Side-chain changes in a minibinder against Calocera HRI1

The target, protein HRI1 from Calocera: MSVSTRVSIAWPPHVPPAETTDTLVLSFPSNHFIDLRFVKDASPAALDWGFAGRMETTGNQAKFVHLIDSRSPLDPLSVQDSGDFEILPSGDERETGSMLNPSTGKVMSYVEIWRKLSKPAIDGAVCLKSVGDDDVDAWIGRVGTWYQGICVRHGHISAVRRALDEKGSWKDILKVGDDVNFLPIIEVKDATGWSPDQTVTHGGRDWLVVDA

The starting design, a minibinder of 74 residues: GVVLDQELLAHVLGVPVARAEAEERDDYYEGRFTYPDGSEDIVEVDKEDAEGEDPETILWMPVFVLMDELMARR

Predicted structure:
Amino acid sequence: MSVSTRVSIAWPPHVPPAETTDTLVLSFPSNHFIDLRFVKDASPAALDWGFAGRMETTGNQAKFVHLIDSRSPLDPLSVQDSGDFEILPSGDERETGSMLNPSTGKVMSYVEIWRKLSKPAIDGAVCLKSVGDDDVDAWIGRVGTWYQGICVRHGHISAVRRALDEKGSWKDILKVGDDVNFLPIIEVKDATGWSPDQTVTHGGRDWLVVDA
Amino acid sequence: GVVLDQELLAHVLGVPVARAEAEERDDYYEGRFTYPDGSEDIVEVDKEDAEGEDPETILWMPVFVLMDELMARR
């Protein structure tokens, strides 16, 4: 489990490294993840790209299967997202690959630099996927003092990042969309007794426990 | 002028760099990269390929050329 931020992305040969987003990735023991990239300093808050899914690895290559995606809300599985990873002497990770650049509409080579923000949490990690027959598909999770959630309802994306403050209260840090009410916070005590593959009721809805 | 972040430059290349120097020639931009062991790589970017780019982008283009060469050596 980990919490990561993106230091920069560059698009060779013409786009220097820069970081225009506030990007946070929650990674869970099951290799599931929730990646939310908010536009820096936007008012009101805006999501550049949000997605959740599962990472698959072969050697140094990782493929990120998207199960929910703000840029392809009706067909997240069509998204191609893979890269080669290398741990640098600083402890940061360098990712190289090719993907669609949304600014150009072209598949372009990129270099991303990632940094882990926190040591592994002793509180563990929790990841839930919505279940049921309603029109909402949602992923929520918590690693340490960070929470992220994303949902799609009728093709409309909602997402939220929350953090535990120094007083022990969870605060909304960034949020978008009209359906954040489908993304309940998961406090430590809420997850007592939860196990992977269990269905639980939380926040008035049923969830599959992916990680606990 | 424009100053490159040397930590970010080494991160993009995936190797440590002790010194990075840029020089403009008649027909190309030259990047000279000195590694901690004292060895060097020199790369060129044709000015035609950099036409219309801002100064910061022009400084980064030799870094990307070197990056491709280092990856090809692997």
């Amino acid at each position: 489990m980990s919490v990561s931020t993106r230091v920069s992305i560059a698009w060779p040969p013409h786009v220097p490294p820069a970081e225009t987003t506030d990007t946070l990735v929650l990674s869970f023991p099951s290799n599931h993840f929730i990646d939310l990239r908010f536009v820096k300093d936007a008012s009101p808050a805006a999501l550049d790209w949000g997605f959740a899914g599962r990472m698959e690895t072969t050697g140094n290559q990782a493929k990120f299967v998207h199960l929910i995606d703000s840029r392809s809300p009706l067909d997240p599985l069509s998204v191609q997202d893979s890269g080669d990873f290398e741990i640098l002497p600083s402890g940061d990770e360098r990712e190289t690959g090719s993907m669609l650049n949304p600014s150009t509409g072209k598949v372009m080579s990129y270099v991303e630099i990632w940094r882990k923000l926190s040591k592994p949490a002793i509180d563990g990690a929790v990841c839930l996927k919505s279940v049921g027959d309603d029109d909402v598909d949602a992923w929520i999770g918590r690693v340490g003092t960070w929470y992220q959630g994303i949902c799609v309802r009728h093709g409309h994306i909602s997402a939220v990042r929350r953090a535990l403050d120094e007083k022990g209260s969870w605060k909304d840090i960034l949020k978008v969309g009209d359906d954040v009410n489908f993304l309940p916070i998961i406090e430590v005590k809420d997850a007592t007794g939860w196990s992977p593959d269990q269905t639980v009721t939380h926040g008035g809805r049923d969830w599959l426990v992916v990680d606990a | 002028g424009v100053v490159l972040d040397q930590e970010l430059l080494a991160h993009v290349l995936g190797v440590p760099v002790a010194r990075a120097e840029a020089e403009e020639r008649d027909d190309y931009y030259e990047g000279r990269f000195t590694y901690p062991d004292g060895s060097e790589d020199i790369v060129e970017v044709d000015k035609e390929d950099a036409e219309g780019e801002d100064p910061e982008t022009i400084l980064w283009m030799p870094v990307f050329v070197l990056m491709d060469e280092l990856m090809a050596r692997r």

The site combined strands and loops of the target. A proline-rich loop ran from Pro12 to Pro17, while the strands presented nonpolar Leu88, Val111 and Ile113 alongside charged Glu86, Asp92, Arg94 and Arg115. The starting binder approached mainly with two helices. In the first, Leu8 and Val12 rested on the target's Pro17, and His11 lay against its Leu88, Asp92 and Ile113. In the second, Thr57, Trp60, Phe64 and Met67 covered much of the proline-rich loop. All structures here were computed, and every statement about binding rests on a prediction for the modelled interface rather than on a measurement.

Step 1. With serine in place of Leu13, the binder was predicted to bind far more weakly than the starting design. This first-helix leucine had only grazed the target's Arg94, yet the variant could not be placed on the target with confidence. So slight a contact did not explain the loss. Leucine may have supported the binder's own fold in a way that small, polar serine could not. The mutation was dropped.

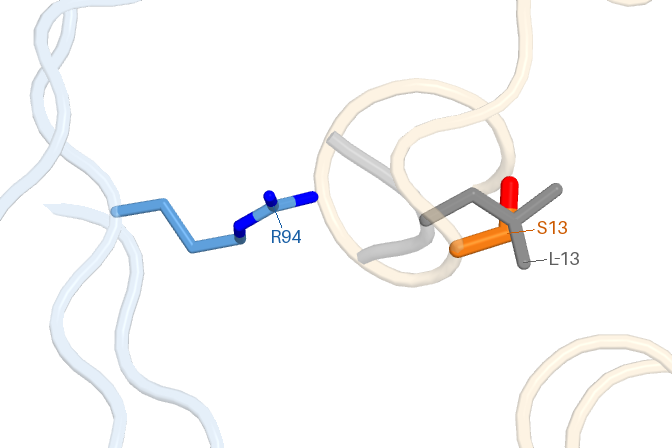
Serine in place of binder Leu13, near target Arg94, with the old side chain gray, the new one orange and target residues blue. Each close-up shows one of several predicted models, with close polar atoms joined by dashes; the discussion ignores those that don't recur across predictions.

Step 2. Tyrosine in place of Thr57, in the second helix, was predicted to make little difference. The ring lay against the target's His14 and Pro16, as threonine had. The binder's Phe64 gained contact with His14, but its His11 lost touch with the target's Leu88, Ser90 and Asp92. The loop seemed to accommodate the larger residue without net benefit, and threonine stayed.

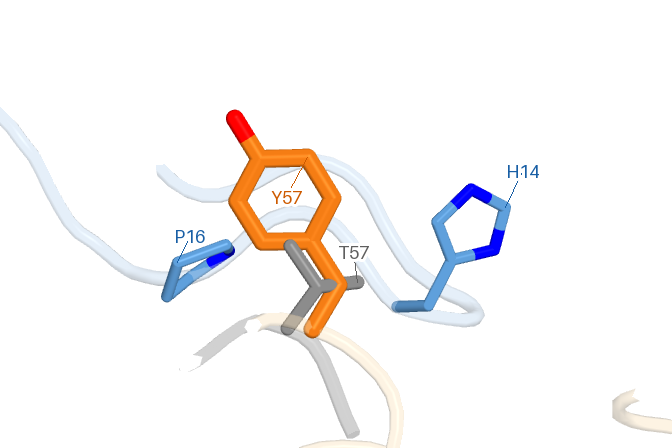
Tyrosine in place of binder Thr57, with target His14 and Pro16.

Step 3. Alanine in place of Asp49 left predicted binding about the same. Both side chains, on a binder loop, merely brushed the target's His14, so the acidic group had probably contributed little. The starting design remained the best design so far.

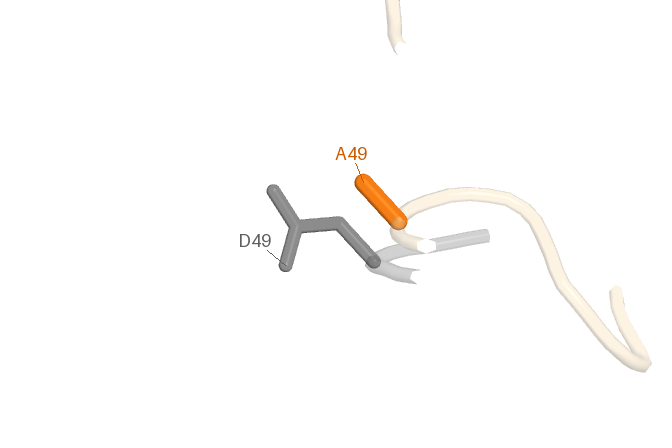
Alanine in place of binder Asp49, with no target residue near enough to be drawn.

Step 4. Histidine in place of Arg74, the binder's last residue, was predicted to be harmless but no improvement. Arginine had formed a salt bridge with the target's Glu86 while lying near the like charge of its Arg94. Histidine made no lasting contact, and a few contacts elsewhere shifted. Losing an attraction and a repulsion together may have left the balance unchanged. Arginine was retained.

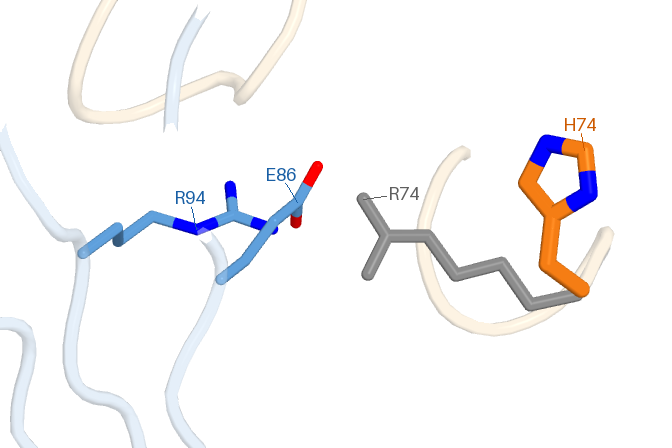
Histidine in place of binder Arg74, with target Glu86 and Arg94.

Step 5. With alanine in place of Pro62, the binder was predicted to bind far more tightly. Neither residue made steady contact with the target, but the interface rearranged. The binder's Met61 gained packing on the target's Pro13, Met71 reached the target's Arg94, and a backbone hydrogen bond to Arg94 passed from binder His11 to Leu13. His11 also lost its bond to the target's Ser90, and Phe64 its contact with the target's Val15. Proline lacks the amide hydrogen needed for regular helical bonding, whereas alanine favors a helix, so the mutation plausibly let the second helix present its side chains better. This became the best design so far.

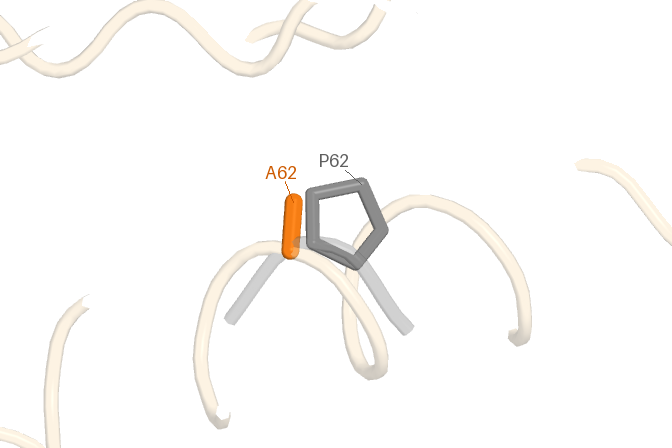
Alanine in place of binder Pro62, with no target residue close enough to appear.

Step 6. Isoleucine in place of Val12 had little predicted effect on the Ala62 design. The backbone hydrogen bond to the target's Arg94 persisted, and the longer side chain added packing on its Pro17 and Val111. Although these nonpolar partners suited isoleucine, the extra contact brought no evident reward, and valine stayed.

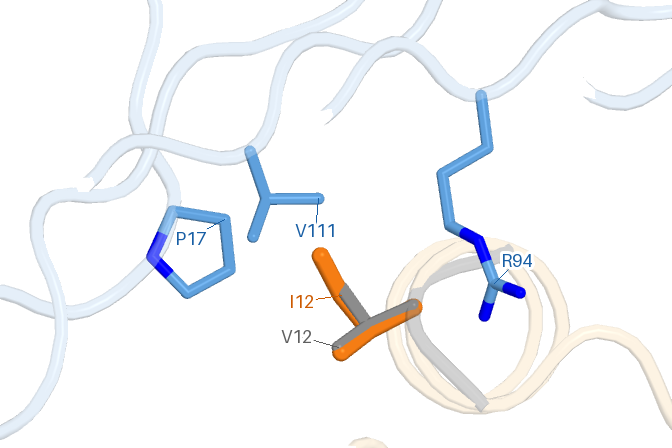
Isoleucine in place of binder Val12, with target Pro17, Arg94 and Val111.

Step 7. Asparagine in place of His11 was predicted to be helpful. Histidine had packed on the target's Leu88 and Ile113 and hydrogen-bonded to its Asp92. Asparagine kept these contacts and added a hydrogen bond to the target's Ser90, while the binder's Val12 settled against Ile113. A smaller polar side chain may have fitted this partly polar patch more easily than the ring, though the new bond was not necessarily the cause. The design with Asn11 and Ala62 became the best design so far.

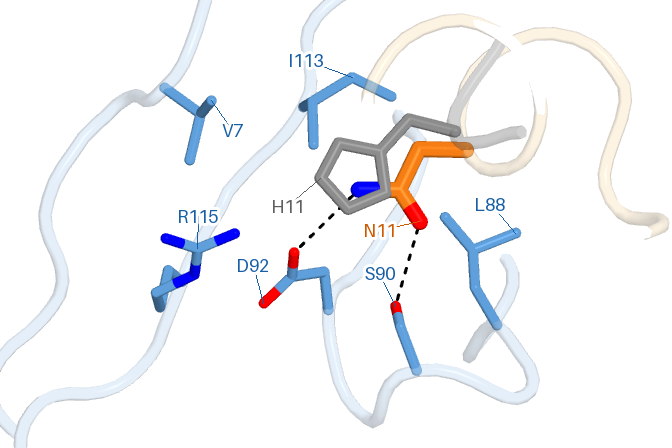
Asparagine in place of binder His11, with target residues including Leu88, Ser90, Asp92 and Ile113.

Step 8. With aspartate in place of Glu7, predicted binding hardly moved. The glutamate, in the first helix, had formed a salt bridge with the target's Arg115 but also lay near its negatively charged Asp92. The shorter aspartate engaged neither consistently, perhaps giving up about as much attraction as repulsion. It was not adopted.

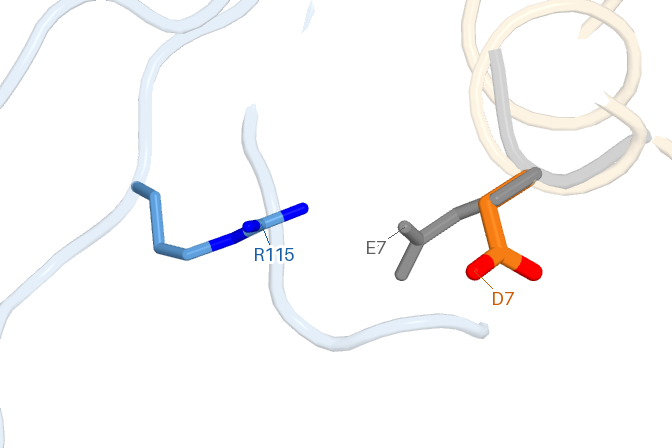
Aspartate in place of binder Glu7, with target Arg115.

Step 9. Glutamine in place of Glu7 was predicted to be neutral. It preserved the length but removed the charge, and only skimmed the target's Asp92 and Arg115. Together with the aspartate result, this suggested that an acid between these opposite charges offered little net benefit. Glutamate remained.

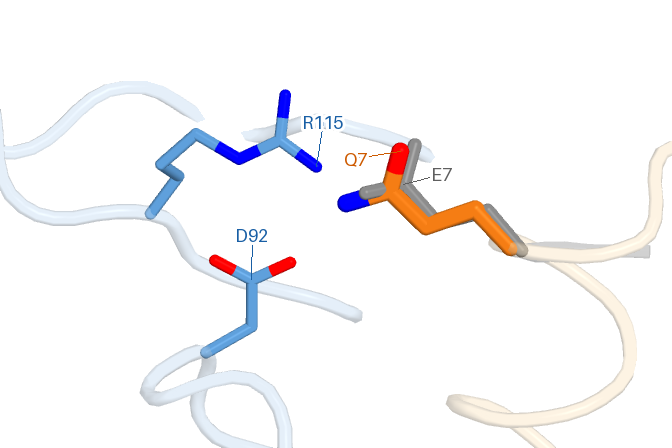
Glutamine in place of binder Glu7, with target Asp92 and Arg115.

Step 10. Isoleucine in place of Val12, now beside Asn11, was predicted to bind about as tightly as the best design so far. It preserved valine's backbone bond to the target's Arg94 and its packing on Ile113, and also reached the target's Val111. Either branched side chain appeared adequate here, and valine was kept.

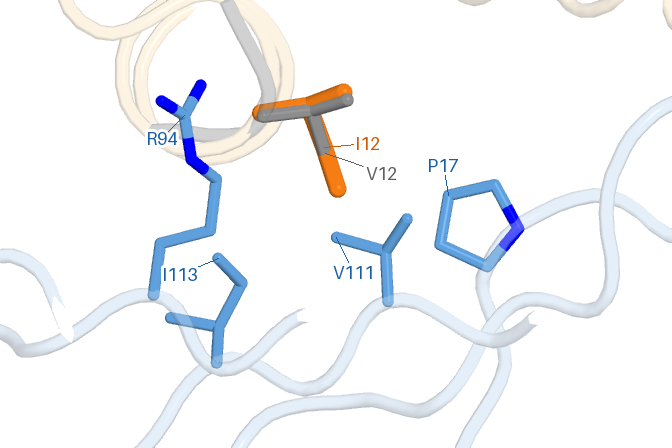
Isoleucine in place of binder Val12, with target Pro17, Arg94, Val111 and Ile113.

Step 11. Methionine in place of Leu8 produced no appreciable predicted change. Each rested on the target's Pro17, although with methionine the binder's Val12 lost contact with the target's Ile113. The proline ring seemed to accept either nonpolar partner, and leucine stayed.

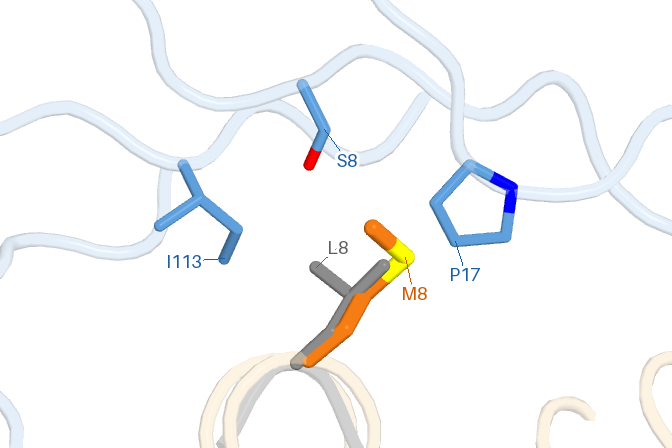
Methionine in place of binder Leu8, with target Ser8, Pro17 and Ile113.

Step 12. Leucine in place of Asp49 was predicted to be neither helpful nor harmful. Where aspartate had scarcely reached the target's His14, leucine packed on both Pro13 and His14. Since neither this added contact nor the earlier alanine mattered, the position was probably peripheral. The mutation was set aside.

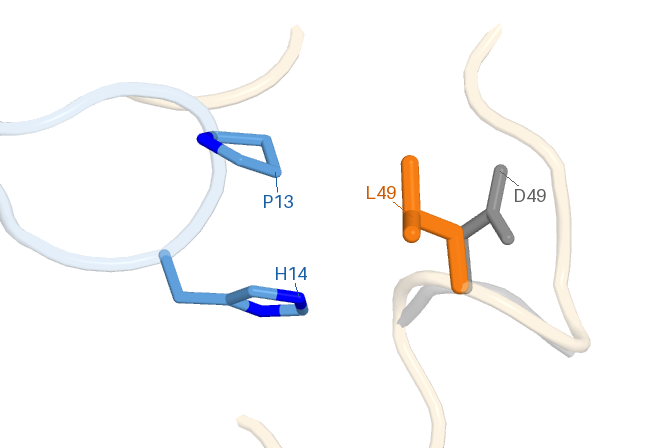
Leucine in place of binder Asp49, with target Pro13 and His14.

Step 13. With tryptophan in place of Leu13, the binder was predicted to bind much more weakly. The backbone bond to the target's Arg94 survived, and binder Val12 gained contact with the target's Pro17. However, the binder's Glu53 lost its hydrogen bond to the target's His14, and its Met61 and Met67 came away from the target's Pro13 and Arg94, respectively. These distant losses suggested that the bulky ring disturbed the arrangement of the helices. Leucine was retained.

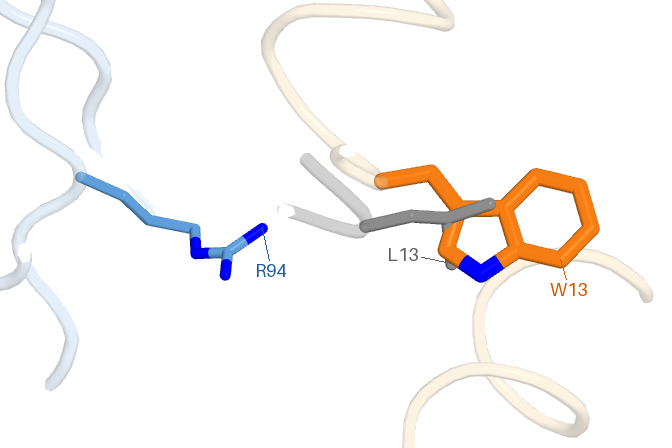
Tryptophan in place of binder Leu13, with target Arg94.

Step 14. Histidine in place of Leu13 was predicted to be very harmful. Leucine's backbone had bonded to the target's Arg94, but the variant yielded no reliable complex, so its contacts could not be read. With a small polar residue and two different rings all faring badly, the binder probably depended on leucine's aliphatic character and shape. The mutation was discarded.

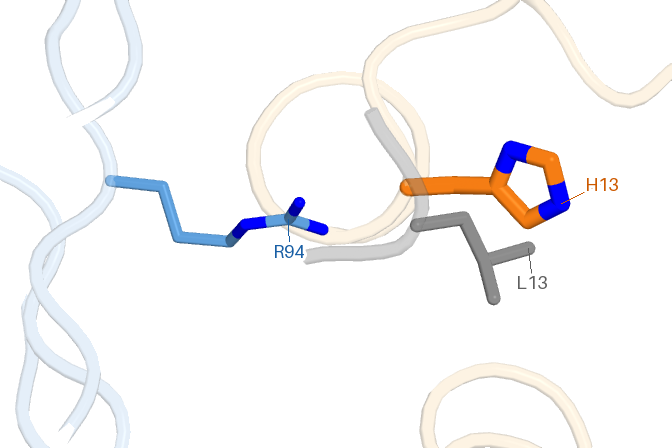
Histidine in place of binder Leu13, laid onto the earlier design's pose, with target Arg94.

Step 15. Serine in place of Asn11 was predicted to be harmless, with no gain. It still touched the target's Ile113 but gave up the packing on Leu88 and the hydrogen bonds to Ser90 and Asp92. Those bonds therefore seemed dispensable, and asparagine's advantage over histidine may have owed more to its smaller size. Asparagine stayed.

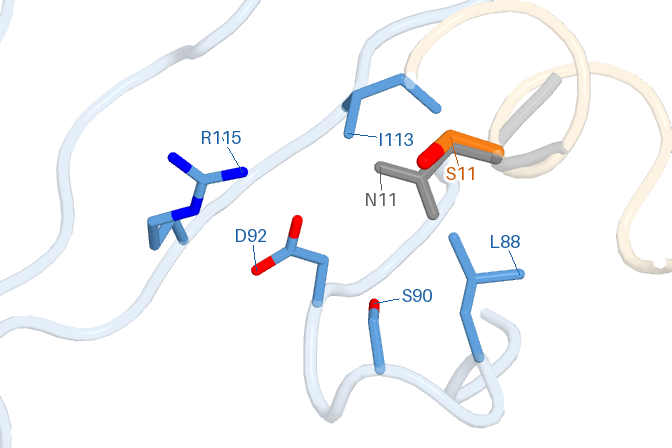
Serine in place of binder Asn11, with target Leu88, Ser90, Asp92, Ile113 and Arg115.

The best design overall carried alanine in place of Pro62 and asparagine in place of His11. It had a confidently modelled interface and was predicted to bind far more tightly than the start.

Its sequence: GVVLDQELLANVLGVPVARAEAEERDDYYEGRFTYPDGSEDIVEVDKEDAEGEDPETILWMAVFVLMDELMARR

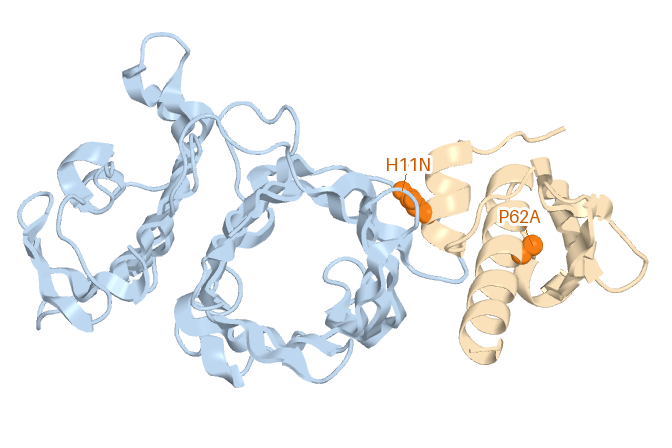
The whole final complex, with the target pale blue, the binder pale orange and the side chains that differ from the start as orange spheres.

For this target, the predictions favored a second helix with alanine rather than proline at binder position 62. That helix laid Thr57, Trp60, Met61 and Phe64 over the target's proline-rich loop, and Met67 and Met71 against the strands around its Arg94. These mostly nonpolar side chains carried much of the modelled interface, although only position 57 was varied.

In the binder's first helix, the predictions favored a small polar residue at 11, facing the target's Ser90, Asp92 and Ile113, and accepted leucine or methionine at 8 and valine or isoleucine at 12. The backbones of 12 and 13 bonded to the target's Arg94. Position 13 called for leucine, with serine, histidine and tryptophan the replacements to avoid. Changing the charges at binder positions 7, 49 and 74, or merely adding nonpolar contact at 12 and 49, offered no predicted advantage.